Designing a minibinder against the UPF0311 protein MTES_2398

The target is MTES_2398, a protein of the UPF0311 family. The site is a surface of beta strands and adjoining loops, and the binder is a helical miniprotein of 86 residues.

Target sequence: MAPAPSLRYCFTVTAHVAPGIPLEKQGDDVLEFIPITGGPVTGEVTGEIVPGGGDWCLVRADGTYAVEARYLIRTTDGAVIDVYNVGVVREPANGEPYFESTPRFRTVAPHLQWLTRSMFVGRATANAHDTTIEIFEIAN

Starting binder sequence: SEEQRKRLLEIKKKIMSLMKKFNVQNSRVIRFVKKMLDSFIEKGEATDEEKDKAYKVFRSFFEKQLSDDELNELLDAFEEFLDVLR

Backbone model:
């Protein structure tokens, strides 16, 4: 049996968010779009989120959320990274919320191709005005 | 009891209003708080351990970004809510 993979911290995305736009309202069954308006990216990838993306959130009957975020990052050296991040949120009852994801990246920048040659996980923390996502490479 | 449930709902409204007053914009935090409060209202009771965990989680949503005065006002309201639970 192969050993369990390790996680290598790479960078943090801080997504500034605007109020959600509900797409469907049936009690607690909500499909909601959360605009992402910008925010810094720090670490091995450094830059800013390009406004205009967002996070599609489906609240399920069992209290879990399926989330899909799509946005661009512009790095300080001018490269552009297309981010597609799919995740799961479990609402807290009396413990910590679960907020984990599997981001995917596309970019033509040669020096950023390490983003397309590995698998990654994200751990997110929701705060009053933003959501931070720490990105880890699944490593050997 | 019906009186307890009515009191909890009143405090929930106060907490939701405070988040609006303090310009809490993250829908995910708003939903987490609403669901946490609704879960406790449905149960009507919580152990001291459950209350302590809930308090720490609630605090964590706001402590990095709200002022000390705003945070304390929210925490005072949440403590009032927890005190009504059996």
């Amino acid at each position: 049996m192969a050993p369990a993979p390790s996680l290598r911290y790479c960078f943090t995305v801080t997504a500034h968010v605007a109020p959600g736009i509900p797409l469907e309202k049936q009690g607690d069954d909500v499909l909601e779009f959360i605009p992402i308006t910008g925010g810094p990216v720090t670490g091995e990838v450094t830059g800013e989120i390009v406004p205009g993306g967002g996070d599609w959130c489906l609240v399920r009957a069992d209290g879990t959320y399926a989330v899909e975020a799509r946005y661009l990052i512009r790095t300080t050296d001018g490269a552009v990274i297309d981010v597609y991040n799919v995740g799961v949120v479990r609402e807290p009852a009396n413990g910590e919320p679960y907020f984990e994801s599997t981001p995917r990246f596309r970019t033509v920048a040669p020096h950023l191709q390490w983003l397309t040659r590995s698998m990654f996980v994200g751990r997110a923390t929701a705060n009053a005005h933003d959501t931070t996502i720490e990105i880890f490479e699944i490593a050997n | 009891s019906e009186e307890q449930r009515k009191r909890l709902l009143e405090i929930k409204k106060k907490i939701m209003s405070l988040m609006k007053k303090f310009n809490v914009q993250n829908s995910r935090v708003i939903r987490f708080v609403k669901k946490m409060l609704d879960s406790f209202i449905e149960k009507g009771e919580a152990t001291d351990e459950e209350k302590d965990k809930a308090y720490k989680v609630f605090r964590s949503f706001f402590e990095k970004q709200l002022s000390d005065d705003e945070l304390n006002e929210l925490l005072d309201a949440f403590e009032e809510f927890l005190d009504v639970l059996r």

Every structure and outcome here is computed, and none is measured.

At the start, the binder's loop from Asn23 to Asn26 lies along the target's Asn127 to Thr131. The binder's second helix crosses the strands, while its third reaches the target loops around Pro92 and Ala128. Each candidate carries one or two swaps and is compared with the current lead, initially the starting design.

With leucine in place of Val29, in the second helix, predicted binding is essentially unchanged. Leucine keeps valine's contacts with target Ala126 and Asn127 and adds Ala128, while binder Phe61 loses a backbone hydrogen bond to that alanine. The extra carbon brings no net gain, and the swap is not kept.

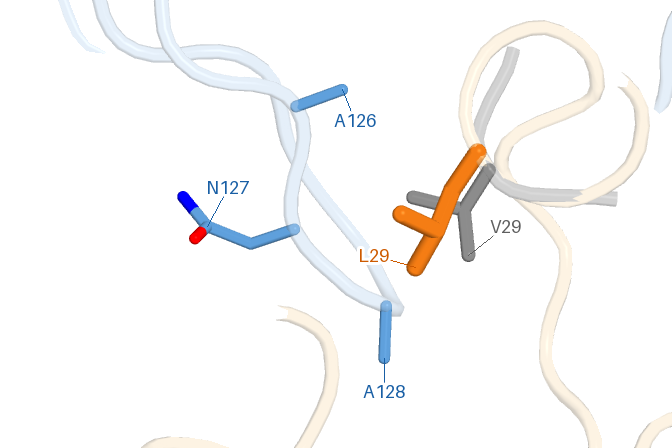
Leucine in place of Val29 beside target Ala126, Asn127 and Ala128, with the old side chain gray, the new one orange and target residues blue. In every panel, a dashed line is a polar contact in that particular model; the text follows the consensus of the predictions, so the two can differ.

Glutamine in place of Phe22 together with leucine in place of Lys35 leaves predicted affinity about the same. Position 22, in the first helix, only grazes target His129 either way. On the second helix, Leu35 still rests against target Glu91 but gives up lysine's salt bridge to Asp28, which therefore seems dispensable. The current lead stays.

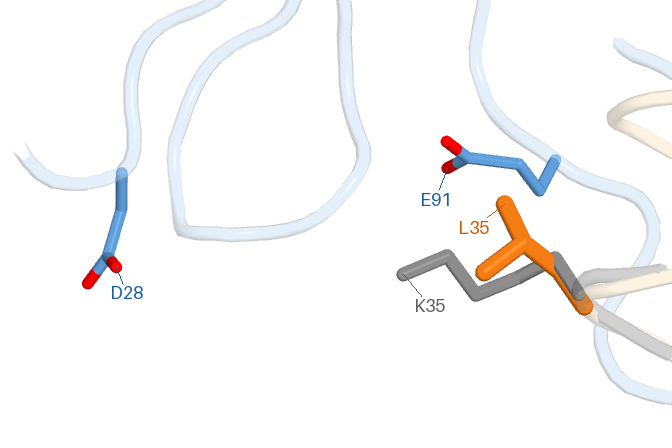
Leucine in place of Lys35, with target Asp28 and Glu91.

A candidate with methionine in place of Asn26 is predicted to bind far worse and is discarded. This loop asparagine touches target Val17 and hydrogen-bonds to Thr131 and the backbone of Asn127, Ala128 and Asp130. The candidate cannot be placed reliably on the target, plausibly because methionine lacks the amide that helps organize this network.

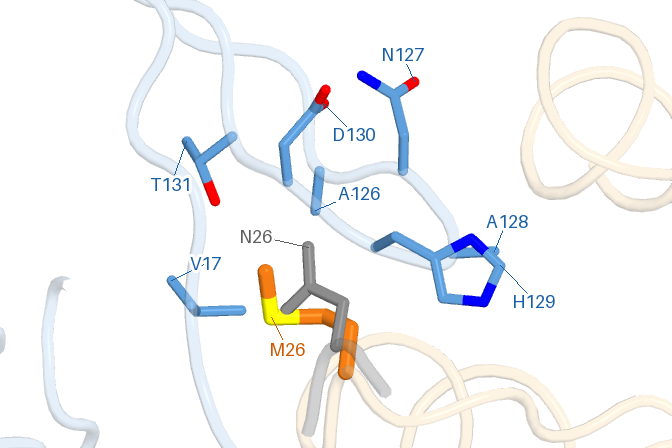
Methionine in place of Asn26, with target Val17 and Ala126 through Thr131.

Asparagine in place of Val57, in the third helix, makes no clear difference to predicted binding. Packing against target Pro92 and Glu96 gives way to a hydrogen bond with the Gly95 backbone, apparently an even trade. Valine remains.

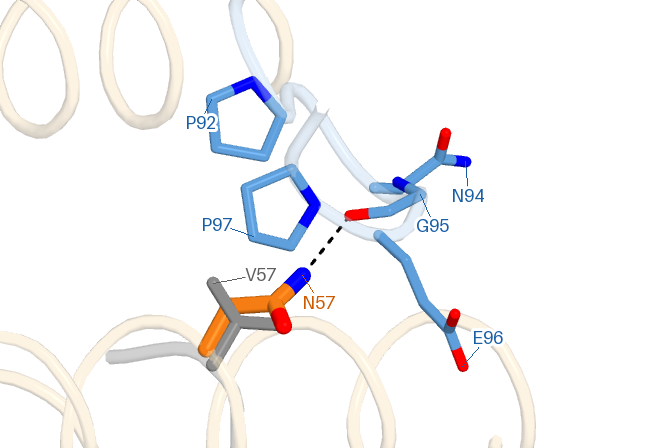
Asparagine in place of Val57, with target Pro92, Gly95 and Glu96.

With alanine in place of Arg31, the design is predicted to bind about as well as before. The second-helix arginine forms a salt bridge with target Glu32 and leans on Tyr65, whereas alanine scarcely reaches the tyrosine. Arginine is retained, though its salt bridge seems to contribute little.

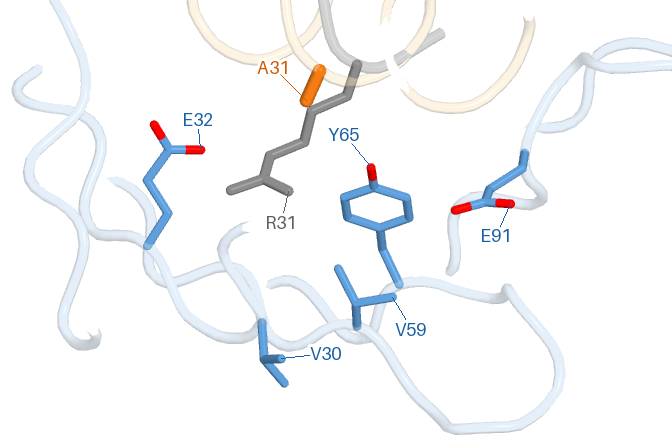
Alanine in place of Arg31, with target Glu32, Val59 and Tyr65.

Serine in place of Glu50 plus isoleucine in place of Gln65, both in the third helix, is predicted to diminish binding. Serine hydrogen-bonds to target Asn94, which glutamate merely touched. Isoleucine lies against target Asn127, Ala128 and His129 but cannot reproduce glutamine's hydrogen bonds to Asp130 and the backbone of Ala128 and His129. That loss is a likely cause, although the pair does not isolate it. Both swaps are dropped.

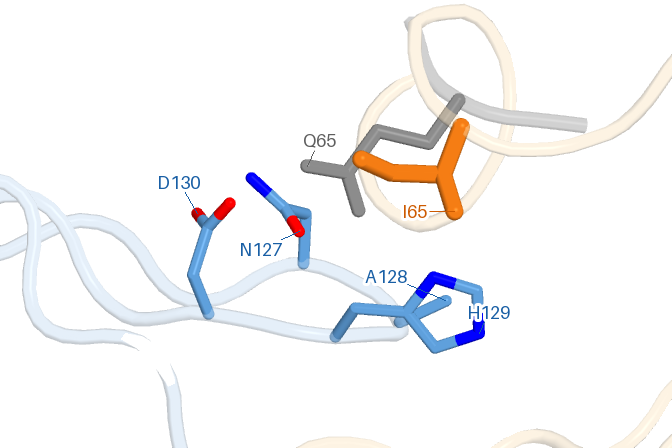
Isoleucine in place of Gln65, with target Asn127 through Asp130.

With lysine in place of both Phe32 and Glu50, predicted affinity decreases. The phenylalanine ring, on the second helix, nestles among target Val89, Glu91, Pro92 and Pro97. Lys32 contacts only Glu91, forming a salt bridge, and Lys50 loses touch with target Asn94. A charge pair may be poor compensation for nonpolar packing, but either swap could contribute, and neither is kept.

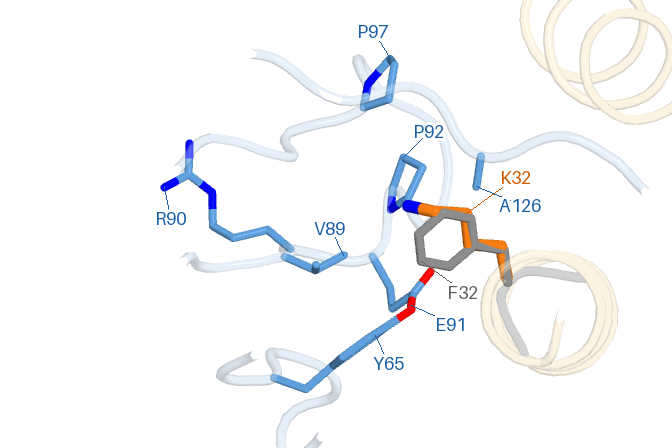
Lysine in place of Phe32, with target Val89, Glu91, Pro92 and Pro97.

Glutamine in place of both Lys35 and Lys53 leaves predicted binding much as it was. Position 35 again loses its salt bridge to target Asp28 while staying against Glu91. Position 53, in the third helix, only skims the target with either residue. The current lead stands.

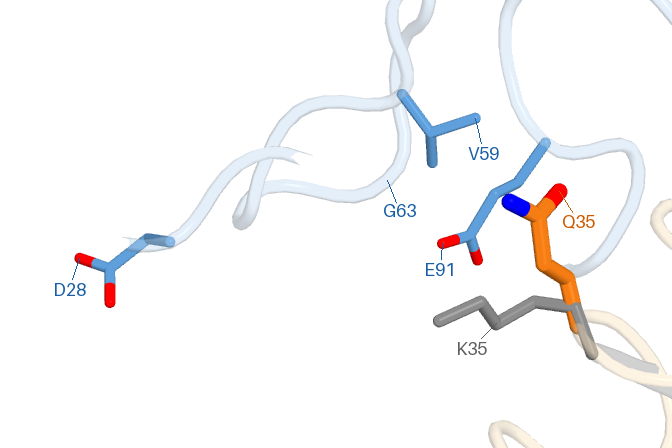
Glutamine in place of Lys35, with target Asp28 and Glu91.

A candidate combining tyrosine in place of Val29 with asparagine in place of Lys35 is predicted to bind far more weakly. Tyrosine trades target Ala126 for Ala128, and Asn35 makes no lasting contact. Binder Phe32 also comes away from target Val89, Glu91 and Pro92. Since position 35 has tolerated other swaps, the bulky tyrosine may be levering the helix off the surface, though it is not tested alone. The pair is rejected.

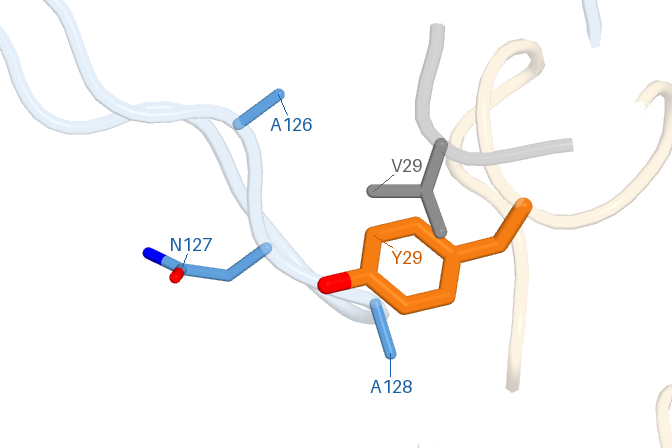
Tyrosine in place of Val29, with target Ala126, Asn127 and Ala128.

With asparagine in place of Phe61, in the third helix, predicted binding is reduced. The backbone hydrogen bond to target Ala128 survives, but binder Phe32 loses target Val89 and Pro92, and binder Lys35 loses target Glu91. This suggests that the ring at 61 supports the neighboring helix. Phenylalanine stays.

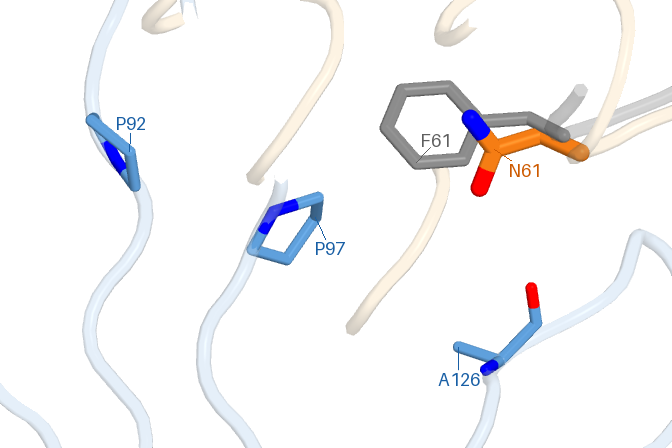
Asparagine in place of Phe61, with target Pro92, Pro97 and Ala126.

Phenylalanine in place of Asn26, paired with arginine in place of Lys34, is predicted to diminish binding. The ring finds target Val17, Ile34, Ala126, Ala128 and Asp130, but asparagine's hydrogen bonds vanish, as do the backbone bonds from binder Asn23 and Gln25. Position 34, in the second helix, has no persistent target contact either way. Disruption of the loop is thus the likelier explanation, and neither swap goes forward.

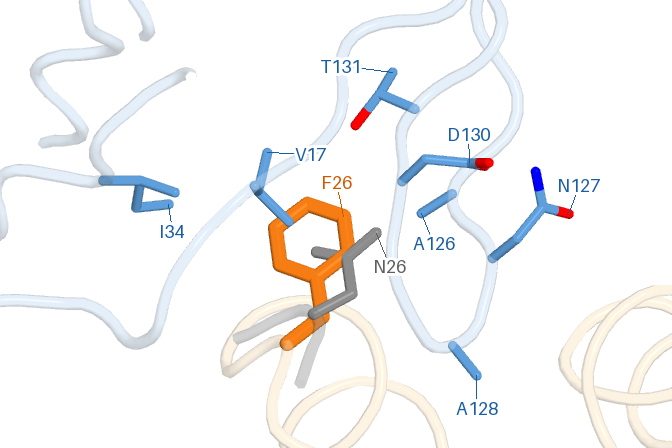
Phenylalanine in place of Asn26, with target Val17, Ile34, Ala128 and Asp130.

Asparagine in place of Gln65 is predicted to boost binding, and this candidate becomes the current lead. The shorter amide keeps the hydrogen bonds to the backbone of target Ala128 and His129 and adds packing against Ala128, although the bond to Asp130 is absent in this model. It may offer the same polar chemistry in a snugger, less flexible form.

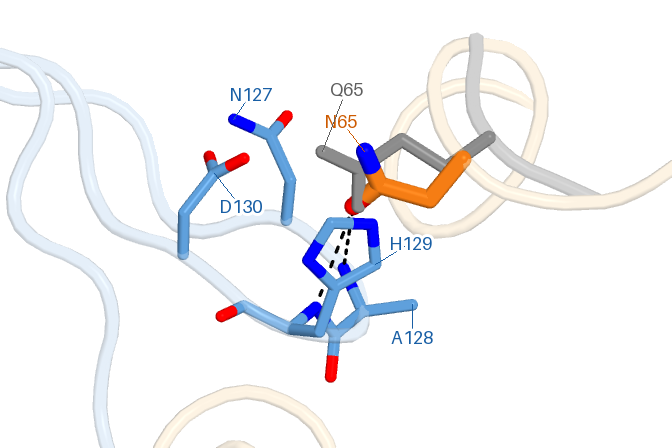
Asparagine in place of Gln65, with target Asn127 through Asp130.

With tyrosine in place of Arg31, predicted affinity decreases, so the swap is set aside. Tyrosine touches target Val59 and Tyr65, as arginine does in the current lead, but lacks the salt bridge to Glu32. Alanine lost that bridge without penalty, so crowding is a more plausible reason: binder Phe32, next door, loses contact with target Tyr65 and Glu91.

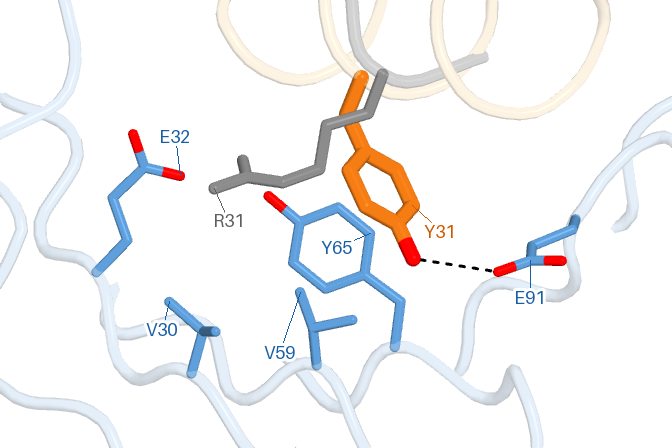
Tyrosine in place of Arg31, with target Glu32, Val59 and Tyr65.

A candidate with valine in place of Phe32 and isoleucine in place of Phe61 is predicted to bind worse. Valine reaches only target Glu91, abandoning Tyr65, Val89, Pro92 and Pro97, while isoleucine preserves the backbone bond to target Ala128. Being nonpolar seems insufficient without the size of the rings, though the two effects cannot be separated. Both phenylalanines remain.

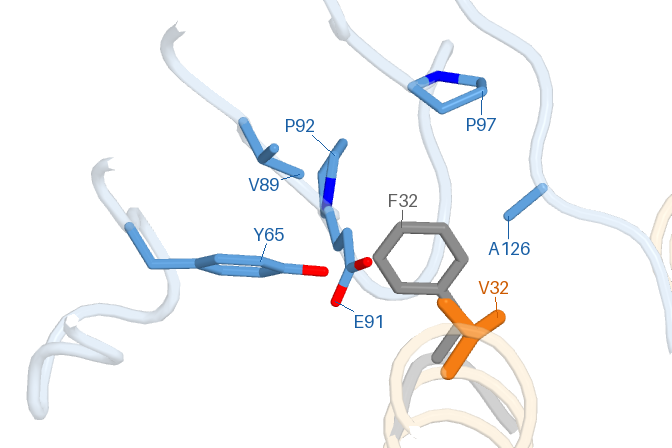
Valine in place of Phe32, with target Tyr65, Val89, Glu91, Pro92 and Pro97.

With glutamate in place of Leu9 and phenylalanine in place of Lys35, predicted binding holds steady. Position 9, in the first helix, does not engage the target. Phe35 extends lysine's contact with target Glu91 to Pro92 and Ala93, while binder Phe32 loses target Tyr65. Broader contact need not mean a better design, and the pair is not adopted.

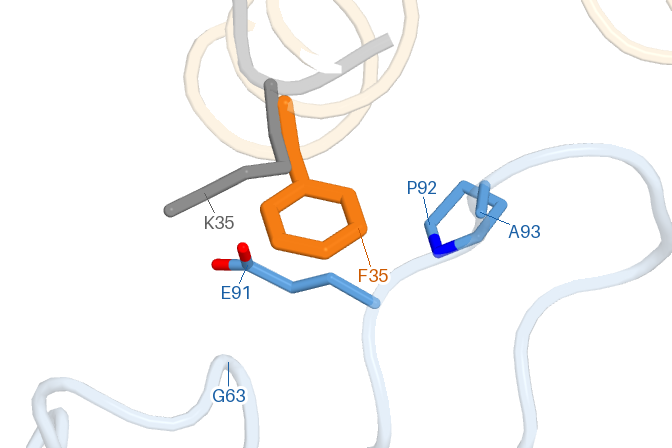
Phenylalanine in place of Lys35, with target Glu91, Pro92 and Ala93.

Histidine in place of Gln25 along with glycine in place of Arg31 leaves predicted affinity roughly level. Histidine keeps glutamine's contact with target Pro19 and its backbone bond to Ala128. It also touches target Val17, Ala18 and His129 and hydrogen-bonds to the Val17 backbone. Glycine forfeits arginine's contacts. The effects may cancel or may both be small, and the current lead is unchanged.

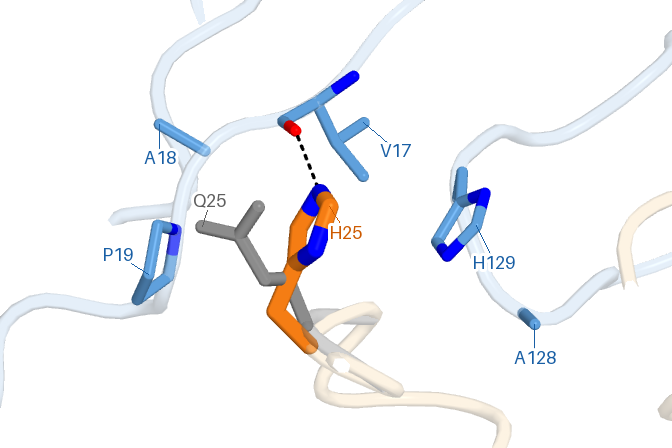
Histidine in place of Gln25, with target Val17, Ala18, Pro19, Ala128 and His129.

Alanine in place of Ser60, in the third helix, has no appreciable effect on predicted binding. Either residue only brushes target Asn127, so the hydroxyl appears to matter little. Serine is kept.

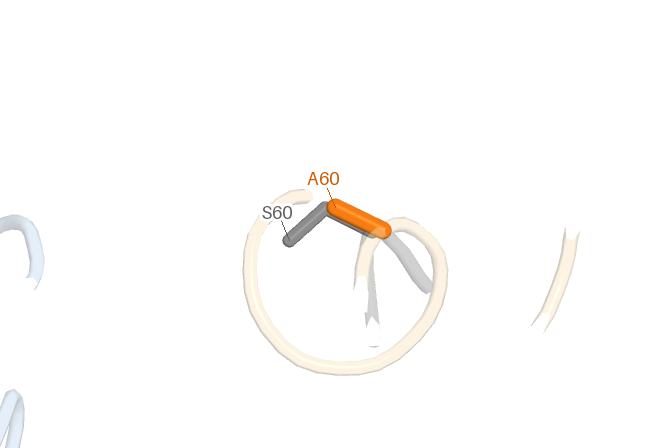
Alanine in place of Ser60, with no target residue near enough to show.

With methionine in place of Ser27 and leucine in place of Asn65, predicted binding is greatly reduced. In the current lead, Ser27 begins the second helix and hydrogen-bonds to target Glu32 and the Gly20 backbone, while Asn65 bonds to the target's Ala128 loop. Neither new side chain can reproduce those bonds. No dependable model of the complex emerges, so blame cannot be apportioned, and both swaps are discarded.

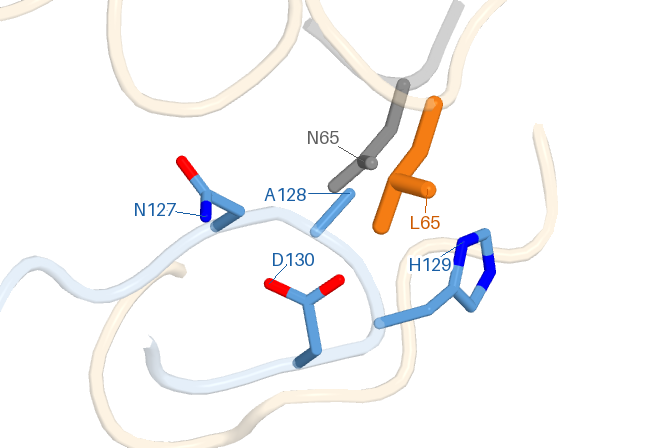
Leucine in place of Asn65, with target Asn127 through Asp130.

A candidate with lysine in place of Gln25 and phenylalanine in place of Arg28 is predicted to bind more tightly and becomes the current lead. Lysine preserves glutamine's contacts with target Pro19 and Ala128. On the second helix, arginine formed a salt bridge with target Asp55 and touched Phe99 and Ala126; phenylalanine instead settles among target Ile34, Cys57, Tyr65, Val67 and Phe99. Binder Phe61 also gains contact with target Pro97. Covering this largely nonpolar patch of the strands plausibly explains the gain, but neither swap is tested alone.

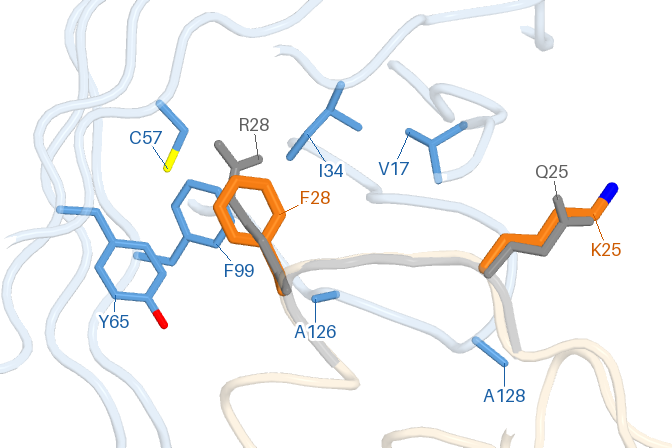
Phenylalanine in place of Arg28 and lysine in place of Gln25, with target Val17, Ile34, Cys57, Tyr65, Phe99 and Ala128.

This candidate is the best design overall. It carries Lys25, Phe28 and Asn65 and is predicted to bind far better than the starting design. Its interface is modelled with confidence and includes a hydrogen bond from binder Asn65 to target Asp130.

Final binder sequence: SEEQRKRLLEIKKKIMSLMKKFNVKNSFVIRFVKKMLDSFIEKGEATDEEKDKAYKVFRSFFEKNLSDDELNELLDAFEEFLDVLR

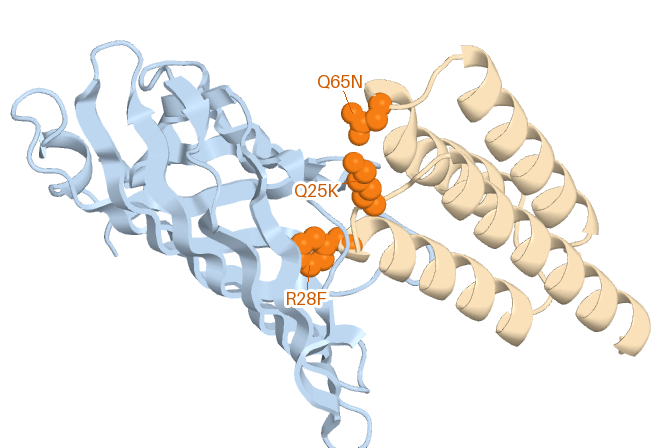
The final complex, with the target pale blue, the binder pale orange and the side chains that differ from the start as orange spheres.

The predictions favor a binder that meets the target's loop around Ala128 with compact polar groups. Asparagine suits binder positions 26 and 65, supported by backbone hydrogen bonds from positions 23, 25 and 61, while Ser27 bonds to the target's Gly20 and Glu32. Every candidate with a nonpolar replacement at 26, 27 or 65 is predicted to bind worse, although only position 26 receives one in isolation.

Over the target's strands and its Pro92 loop, the predictions favor aromatic packing: binder Phe28, introduced together with Lys25, on the patch around target Phe99, and binder Phe32 against target Val89, Pro92 and Pro97, apparently supported by binder Phe61. They argue against shrinking or charging the side chain at 32, removing the ring at 61, or placing tyrosine at 31 and probably at 29, where valine or leucine fits. Salt bridges from binder positions 28, 31 and 35 appear expendable, so the priority is to keep the loop's hydrogen bonds intact and the nonpolar surface covered.